# Design review of an antibody Fv against ribosomal protein bL17

The site on bacterial large ribosomal subunit protein bL17 posed a problem of mixed chemistry. Its helices and loops placed exposed leucine, valine, isoleucine and proline side chains among acidic and basic ones, so a binder had to cover nonpolar surface without burying charges unpaired. All structures and binding outcomes here were computational estimates, and none was measured.

Target sequence: MPHRVAGRKLSRTHAHRVSMLGNLAVAIIRYEKVKTTEAKAKEVRGMVDGMITLAKRGDLHARRQLVSKMPHEPIIVEKLMSELAGKYSDRTSGYTRIVKLGQRLGDSAAMVQIELV

Starting Fv: VH: DVQLQESGPSLVKPSQTLSLTCSVTGDSVKTSGFSWIRKFPGNRLEYMGYVIHNGKTGYNPSLKSRISITRDTSKNQYYLDLNSVTTEDTATYYCANDFGSYWGQGTLVTVSA VL: DIVLTQSPATLSVTPGNSVSLSCRASQSVSLFLHWYQQKSHESPRLLIKAANTLESGIPSRFSGSGSGTDFTLSINSVETEDFGMYFCQQSFDYPFTFGGGTKLEIK

Folding the sequences together gives this model.
């Protein structure tokens, strides 16, 4: 059984990762194009697509769910409900695309651009 | 350069339906959400309701049985109908986009016999 | 309904001085609080969105602060064109509601 001083409880790493991914999802909605690692982009893609799908419902329950997910981002909630929901009304899925940038710097991370279609 | 402009009667008799039109340019009622707000004498503002991209609406509960908001996407207009008005419905009526960054000029509607 | 209480009802100020206007919500609205100015015979004008974000085209002497239940609109060095009514509005939950307003007038 491995004992590691550097070994971390998943709950601390999970809480940090959830906060980081939430901020990334907001940035994708706000700027519509964001450069990040491929791992983060794949993980956040479902979150962003889910937010747009929820906004497309347009009802008060959907709005309350978005407010609950982003209680500190009124501008993003409004953009989802009043702009993006309409923009993607004729599309059923796939509101983001991932474009590989192909760069490996000293950390060997695969870099991508995740963007709204 | 989004512009909104209200139009309709300035005088409505009690028990009738108040009907107003908002004409929108620079944005689309098909893809964006829009609202009606009114300001009573005495500077009290009331959010009346909205219509969004898929035609769904939400109404202030205080008006729910009397209010209807509709749209015509081919004319790029949306409408307010308020049934069974009384003198207490006398107010300046505004159309606005959902975020409140663009408002019409407002139209005073007086309800009196 | 979420009640927004603005104070004071009237604020008299000499141009050049700074003022703060208060808006208090009956329950938390997080950052879903917006500020409007309305001058006589004009439509409301959005000044501050999301508690502290200045709307495009609004002078930098306007600023907003607060979250939850207590919010403040500050006007640094009031100018003569700033006189009029100021309203806060919440968009946290439906129905959206406005405060009763603060009248800013020349002293």
């Amino acid at each position: 059984m491995p004992h590691r001083v550097a070994g971390r409880k998943l709950s601390r790493t999970h809480a940090h990762r959830v906060s980081m991914l939430g901020n990334l999802a907001v940035a994708i909605i706000r700027y519509e194009k964001v450069k990040t690692t491929e791992a983060k982009a794949k993980e956040v893609r479902g979150m962003v697509d889910g937010m747009i799908t929820l906004a497309k419902r347009g009802d008060l329950h959907a709005r309350r769910q978005l407010v609950s997910k982003m209680p500190h981002e009124p501008i993003i909630v409004e953009k989802l409900m009043s702009e993006l929901a309409g923009k993607y009304s004729d599309r059923t899925s796939g509101y983001t695309r991932i474009v590989k940038l192909g760069q490996r710097l000293g950390d060997s991370a695969a870099m991508v651009q995740i963007e709204l279609v | 350069d989004v512009q909104l402009q209200e139009s309709g009667p300035s005088l409505v008799k009690p028990s009738q339906t108040l009907s107003l039109t908002c004409s929108v340019t620079g944005d689309s009622v098909k893809t964006s959400g829009f609202s009606w707000i009114r300001k009573f004498p005495g500077n009290r503002l009331e959010y009346m309701g909205y219509v969004i991209h898929n035609g769904k609406t939400g109404y202030n509960p205080s008006l729910k049985s009397r209010i209807s908001i509709t749209r015509d996407t081919s004319k790029n207009q949306y409408y307010l109908d308020l049934n069974s008005v009384t003198t207490e419905d006398t107010a300046t009526y505004y159309c606005a986009n959902d975020f409140g960054s663009y408002w019409g000029q407002g139209t005073l509607v007086t309800v009196s016999a | 309904d979420i009640v927004l209480t603005q104070s004071p009802a009237t604020l008299s100020v000499t141009p050049g001085n700074s003022v703060s206007l208060s808006c208090r919500a009956s329950q938390s609205v997080s950052l879903f609080l917006h500020w409007y100015q309305q001058k006589s015979h004009e439509s409301p004008r959005l000044l501050i969105k999301a508690a502290n974000t200045l709307e495009s085209g609004i002078p930098s002497r306007f600023s907003g602060s607060g979250s939850g239940t207590d919010f403040t609109l500050s006007i640094n060095s009031v100018e003569t064109e700033d006189f009029g009514m100021y309203f806060c509005q919440q968009s946290f939950d439906y129905p959206f509601t406005f405060g009763g307003g603060t009248k800013l007038e020349i002293k």

The prefixes H: and L: mark the binder's heavy and light chains, and unprefixed residues belong to the target. Numbering is sequential along each chain and follows no antibody scheme.

In the starting model, the light chain covered V67, P71, P74, I75 and V77, and its CDR-L3 reached L60, R63 and R64. CDR-H2 lay along the stretch from K56 to L60, while CDR-H3 met E78.

1. H:D98W replaced a CDR-H3 aspartate that only grazed E78 and S82. Predicted binding was stronger, and the variant became the running best. The tryptophan rested against S82. The gain may have come from removing a negative charge near E78, from covering more of the helix with a broad ring, or from both.

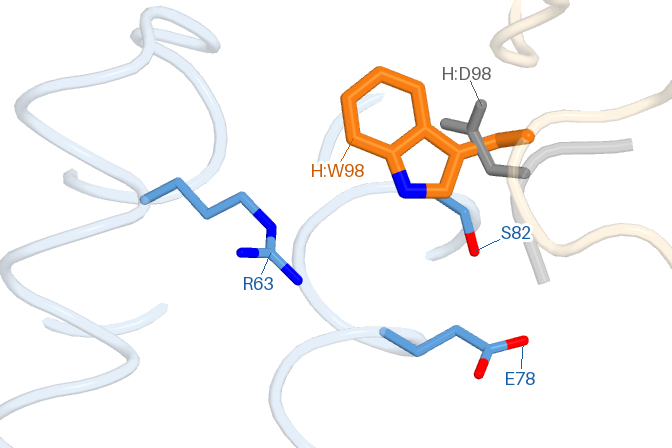
H:D98W is shown with the old side chain in gray, the new one in orange, and target residues R63, E78 and S82 in blue. Dashes in these pictures mark polar contacts in a single prediction; some don't hold up in repeat predictions, and the text doesn't count them.

2. L:F32G removed a CDR-L1 ring that lay against V67, P71, P74 and V77. The variant was expected to be a far weaker binder than the running best and was dropped. The model could not place it reliably on the target. Glycine probably left this nonpolar patch uncovered and may also have loosened the loop.

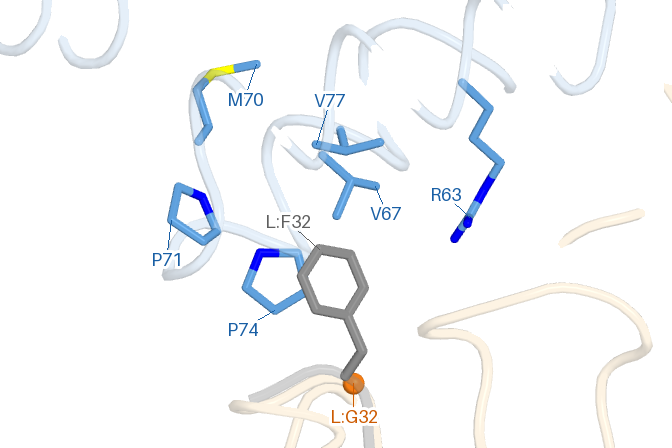
L:F32G is shown with target residues V67, P71, P74 and V77.

3. H:F99M exchanged the CDR-H3 phenylalanine resting on E78 for a flexible side chain. Predicted binding was essentially unchanged, so phenylalanine stayed. Methionine made the same contact with E78, suggesting that it did not require an aromatic ring.

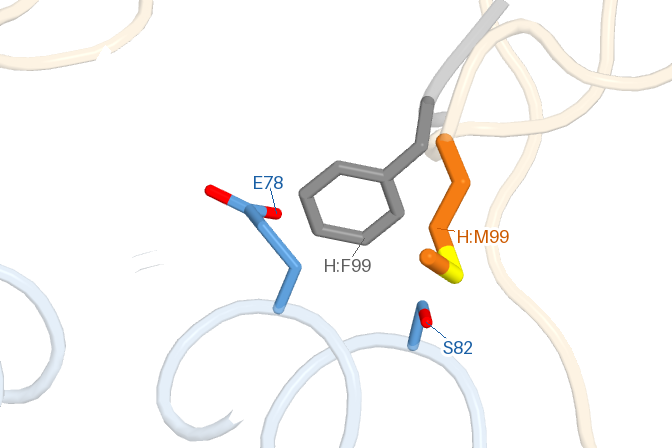
H:F99M appears beside target residues E78 and S82.

4. H:K56R+L:F32V altered both chains. The CDR-H2 lysine had hydrogen-bonded to the R57 backbone and formed a salt bridge with D59, while the phenylalanine had covered V67, P71, P74 and V77. By the model, this variant was much less likely to bind, and neither substitution was kept. No dependable bound arrangement emerged. Valine's short reach was a plausible cause, given the glycine result, but the effect of the arginine could not be separated from it.

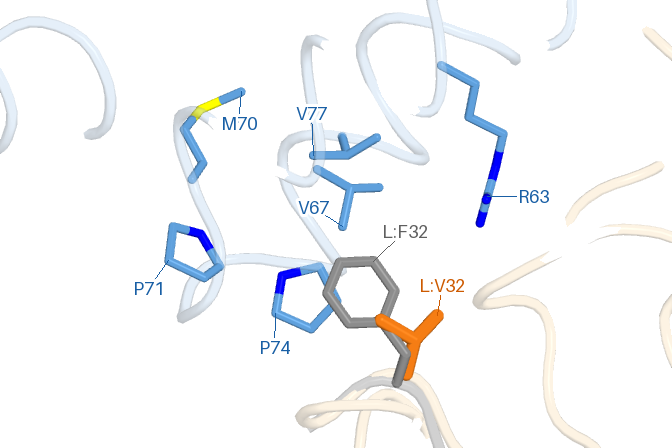
L:F32V is drawn with target residues V67, P71, P74 and V77.

5. H:F99Y added a hydroxyl to the ring that lay against E78. The variant was about as good a predicted binder as the running best and was not adopted. Tyrosine contacted E78 and K79 and formed hydrogen bonds to the backbone of I75 and K79. Those bonds may only have repaid the cost of taking the polar groups out of water.

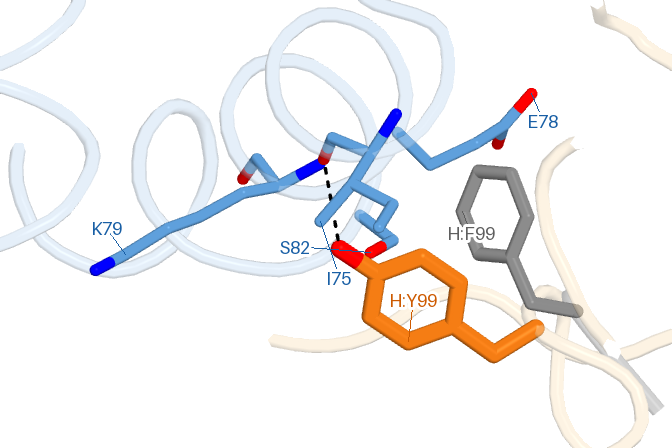
H:F99Y is shown near target residues I75, E78, K79 and S82.

6. L:A50R put a long, positive side chain in place of a CDR-L2 alanine that sat against P74 and I75. The substitution was predicted to weaken binding greatly and was discarded. The complex was too uncertain for contacts to be read. Arginine was probably too large and too polar for a spot where a methyl group had met nonpolar surface.

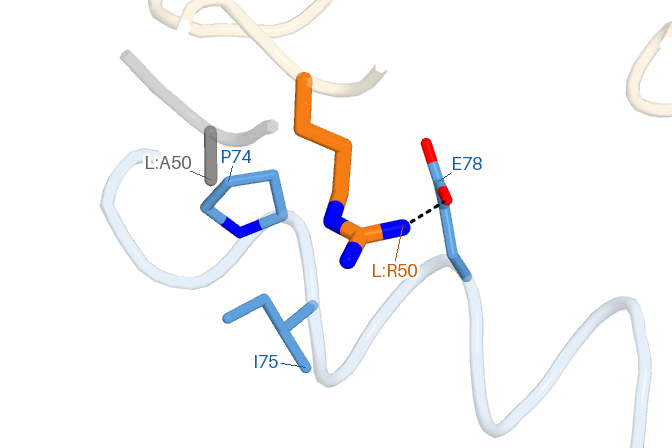
L:A50R appears with target residues P74, I75 and E78.

7. L:S30D changed a CDR-L1 serine that hydrogen-bonded to H72 and the P71 backbone. Predicted binding stayed about level, and serine was retained. Aspartate lay against both residues and kept the bond to H72, but lost the one to P71, as expected of a side chain that normally cannot donate a hydrogen bond. The added packing may have offset that loss.

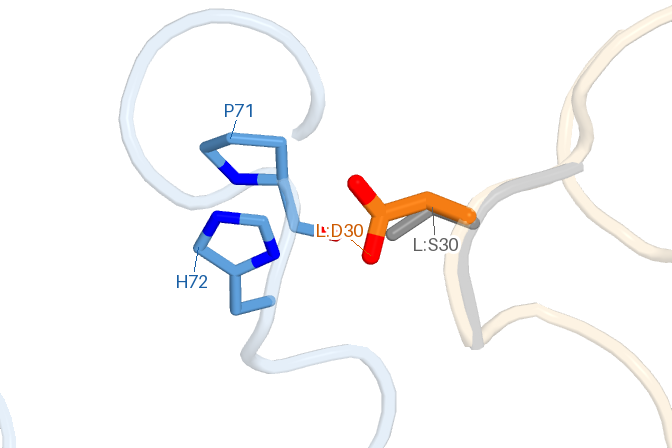
L:S30D is shown beside target residues P71 and H72.

8. H:I52L swapped the CDR-H2 isoleucine touching G58 for its isomer. The result was a better predicted binder, and the substitution joined H:D98W in the running best. Leucine still touched G58. Elsewhere, H:W98 gained contact with R63, while H:N54 lost a hydrogen bond to the backbone of target K56. Removing the branch next to the main chain may have let the loop settle more easily, although the contacts gave no clear explanation.

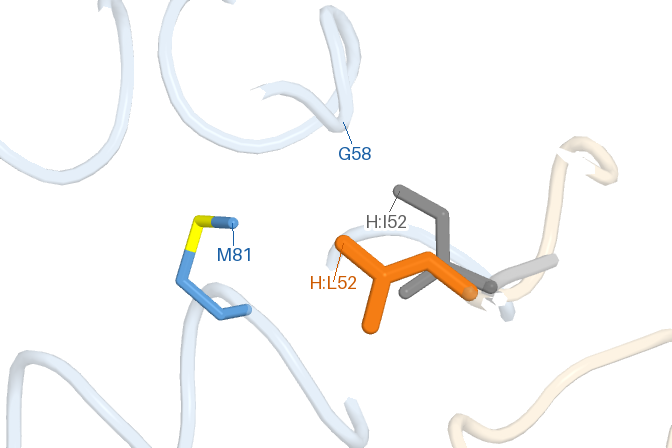
H:I52L is drawn with target residues G58 and M81.

9. L:E55D shortened a CDR-L2 glutamate that had no consistent contact with the target. This made no appreciable difference to predicted binding and was not carried forward. Aspartate also stayed clear of the target, so the exchange probably preserved the charge while leaving the interface alone.

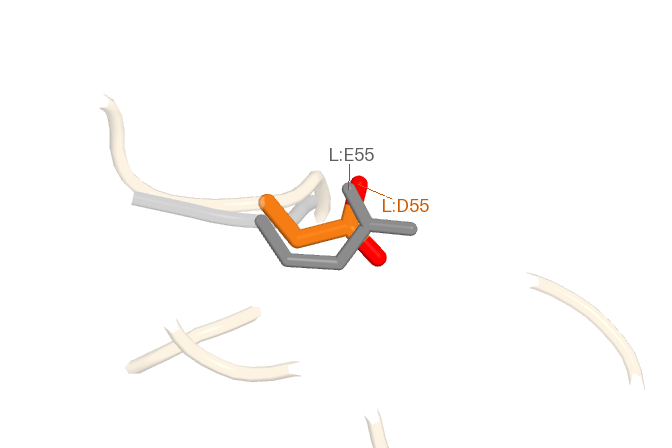
L:E55D is shown with no target residue close enough to be drawn.

10. H:G33A added a methyl group to a CDR-H1 glycine that only brushed S82. By the model, the variant was about as likely to bind as the running best, which kept its glycine. Alanine made fuller contact with S82, but a methyl against a small polar residue presumably offered little.

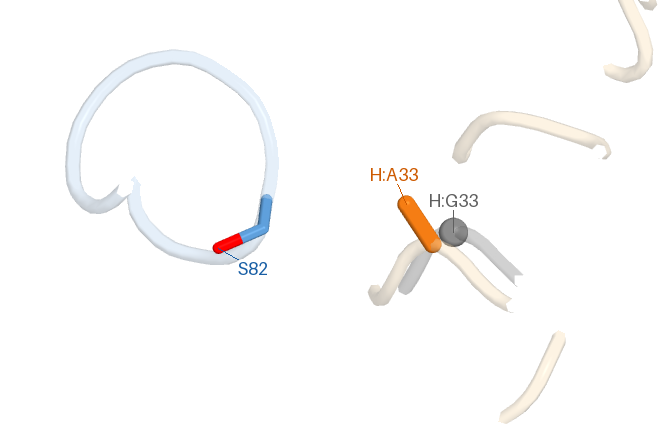
H:G33A appears next to target residue S82.

11. H:Y50R replaced a CDR-H2 tyrosine that leaned on L60. Predicted binding was weaker, and tyrosine stayed. Arginine made only glancing contact with G58, D59 and L60, forming no salt bridge with D59. H:W98 lost its packing against E78, although H:F99 gained contact with S82 and L:Y94 with R63. The likely cost was the loss of a ring over the exposed leucine.

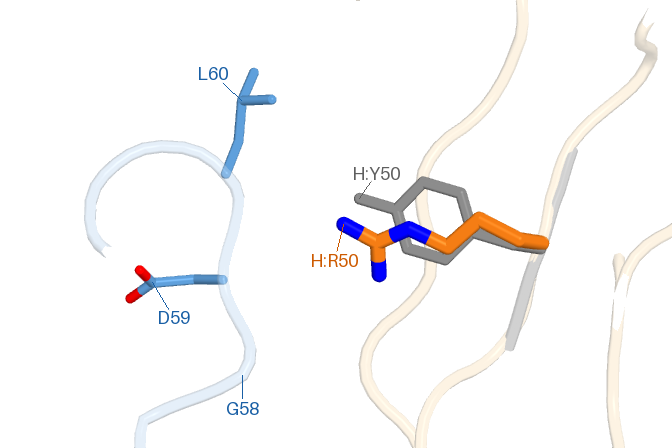
H:Y50R is shown with target residues G58, D59 and L60.

12. L:F32M put a flexible nonpolar chain in place of the ring spanning V67, P71, P74 and V77. The variant was a far poorer predicted binder and was set aside. Methionine held on to V67 and P74 but not P71 or V77, and L:S30 lost its hydrogen bond to H72. Nonpolar character alone appeared insufficient without the breadth and rigidity of the ring.

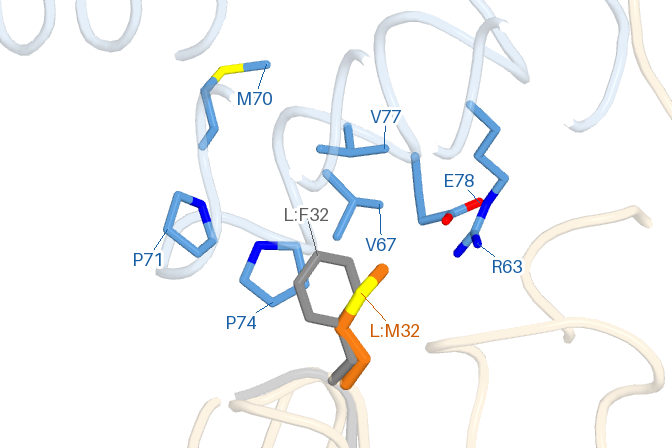
L:F32M is drawn among target residues V67, P71, P74 and V77.

13. H:L52A+L:S30N trimmed the leucine touching G58 and replaced the serine bonded to H72 and the P71 backbone. This variant was expected to be a stronger binder, and both substitutions entered the running best. Alanine still met G58, and H:N54 regained its bond to the backbone of target K56. Asparagine kept the P71 backbone bond and lay against P71 and H72, though without the bond to H72. Less crowding in CDR-H2 could have helped, as could an amide able both to pack and to donate a hydrogen bond, but neither substitution was tested alone.

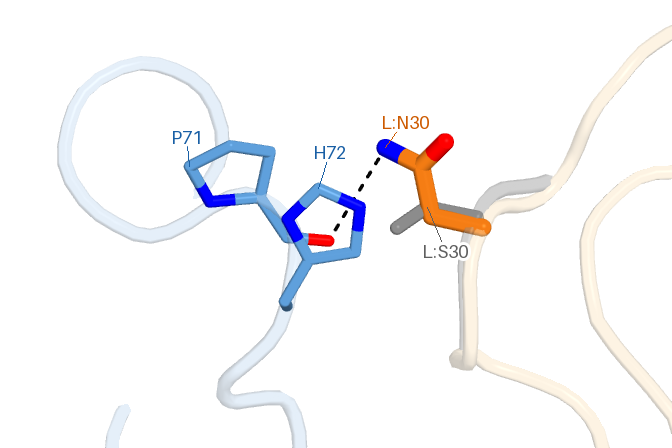
L:S30N is shown beside target residues P71 and H72.

14. L:Y94R exchanged the CDR-L3 tyrosine that rested on L60 for a charged residue. Predicted binding was much weaker, so the running best stood. Arginine still contacted L60, while L:N30 lost its bond to the P71 backbone. A charged group was probably a poor partner for leucine, and the target's nearby arginines may have repelled it.

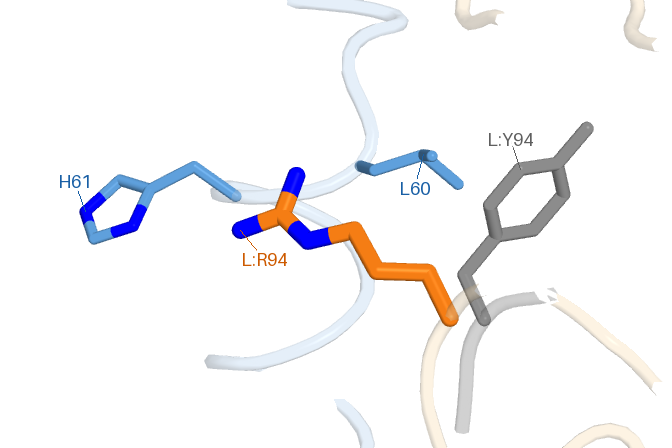
L:Y94R appears with target residues L60 and H61.

15. L:F32H placed a smaller, polar ring where phenylalanine covered V67, P71, P74 and V77. It was predicted to weaken binding and was not kept. Histidine touched V67 and P74 and hydrogen-bonded to the P71 backbone, but the V77 contact disappeared, as did that of L:K49 with I75. The penalty was milder than for the other replacements here, perhaps because a flat ring preserved part of the fit.

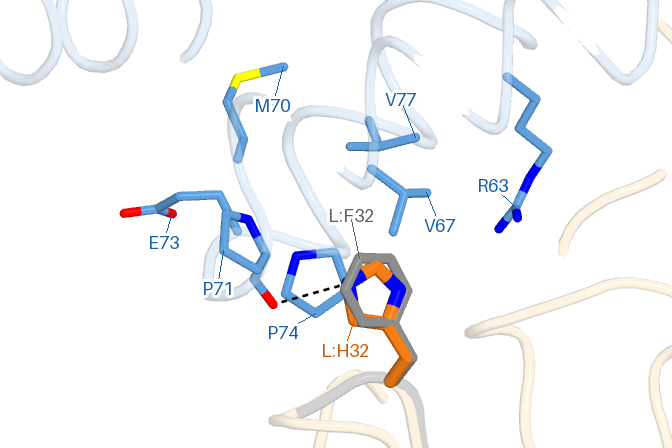
L:F32H is shown with target residues V67, P71, P74 and V77.

16. L:A50E introduced an acid at the alanine facing P74 and I75. The variant was expected to be a much weaker binder, and alanine remained. Glutamate still contacted both residues, but L:K49 no longer rested on I75. Since arginine had also fared badly, bulk or charge against this nonpolar surface seemed a likelier cause than the sign of the charge.

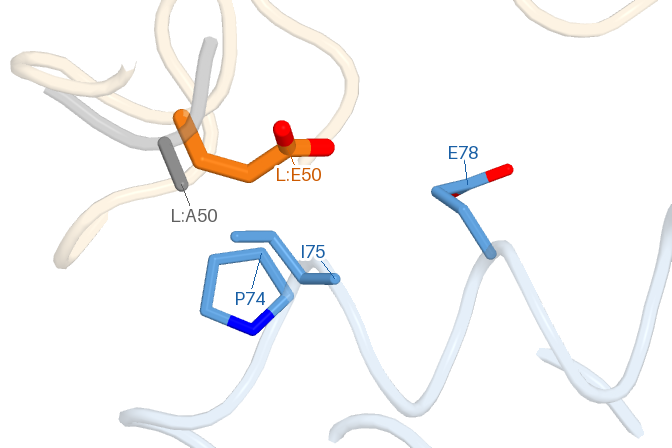
L:A50E is drawn beside target residues P74, I75 and E78.

The best design overall was variant 13, which differed from the start by H:I52A+H:D98W+L:S30N. Its predicted binding was far stronger than that of the starting Fv, and its interface was modelled with confidence.

Final Fv: VH: DVQLQESGPSLVKPSQTLSLTCSVTGDSVKTSGFSWIRKFPGNRLEYMGYVAHNGKTGYNPSLKSRISITRDTSKNQYYLDLNSVTTEDTATYYCANWFGSYWGQGTLVTVSA VL: DIVLTQSPATLSVTPGNSVSLSCRASQSVNLFLHWYQQKSHESPRLLIKAANTLESGIPSRFSGSGSGTDFTLSINSVETEDFGMYFCQQSFDYPFTFGGGTKLEIK

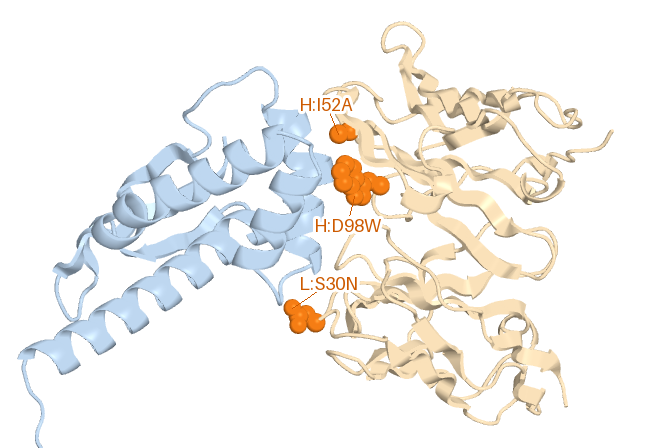
The whole final complex is shown with the target in pale blue, the binder in pale orange, and the side chains that differ from the start as orange spheres.

For this target, the predictions favored uncharged, well-fitted side chains over the nonpolar surface. The clearest preferences were phenylalanine at L:32 across V67, P71, P74 and V77, a small alanine at L:50 against P74 and I75, and tyrosine over arginine at both H:50 and L:94, beside L60. At H:98 they favored tryptophan over aspartate, and in the final model that ring lay on M81 and S82 and hydrogen-bonded to E78. They also favored alanine at H:52 with asparagine at L:30, though only the pair was assessed.

The final salt bridges, H:K56 with D59 and L:D93 with R64, showed where charges found partners, but their worth was never isolated. The substitutions tried at H:33, H:99 and L:55 were tolerated without predicted gain, even when they added contacts. The changes to avoid, by the model, were a smaller, more flexible or more polar side chain at L:32, a long charged one at L:50, and arginine in place of either ring beside L60.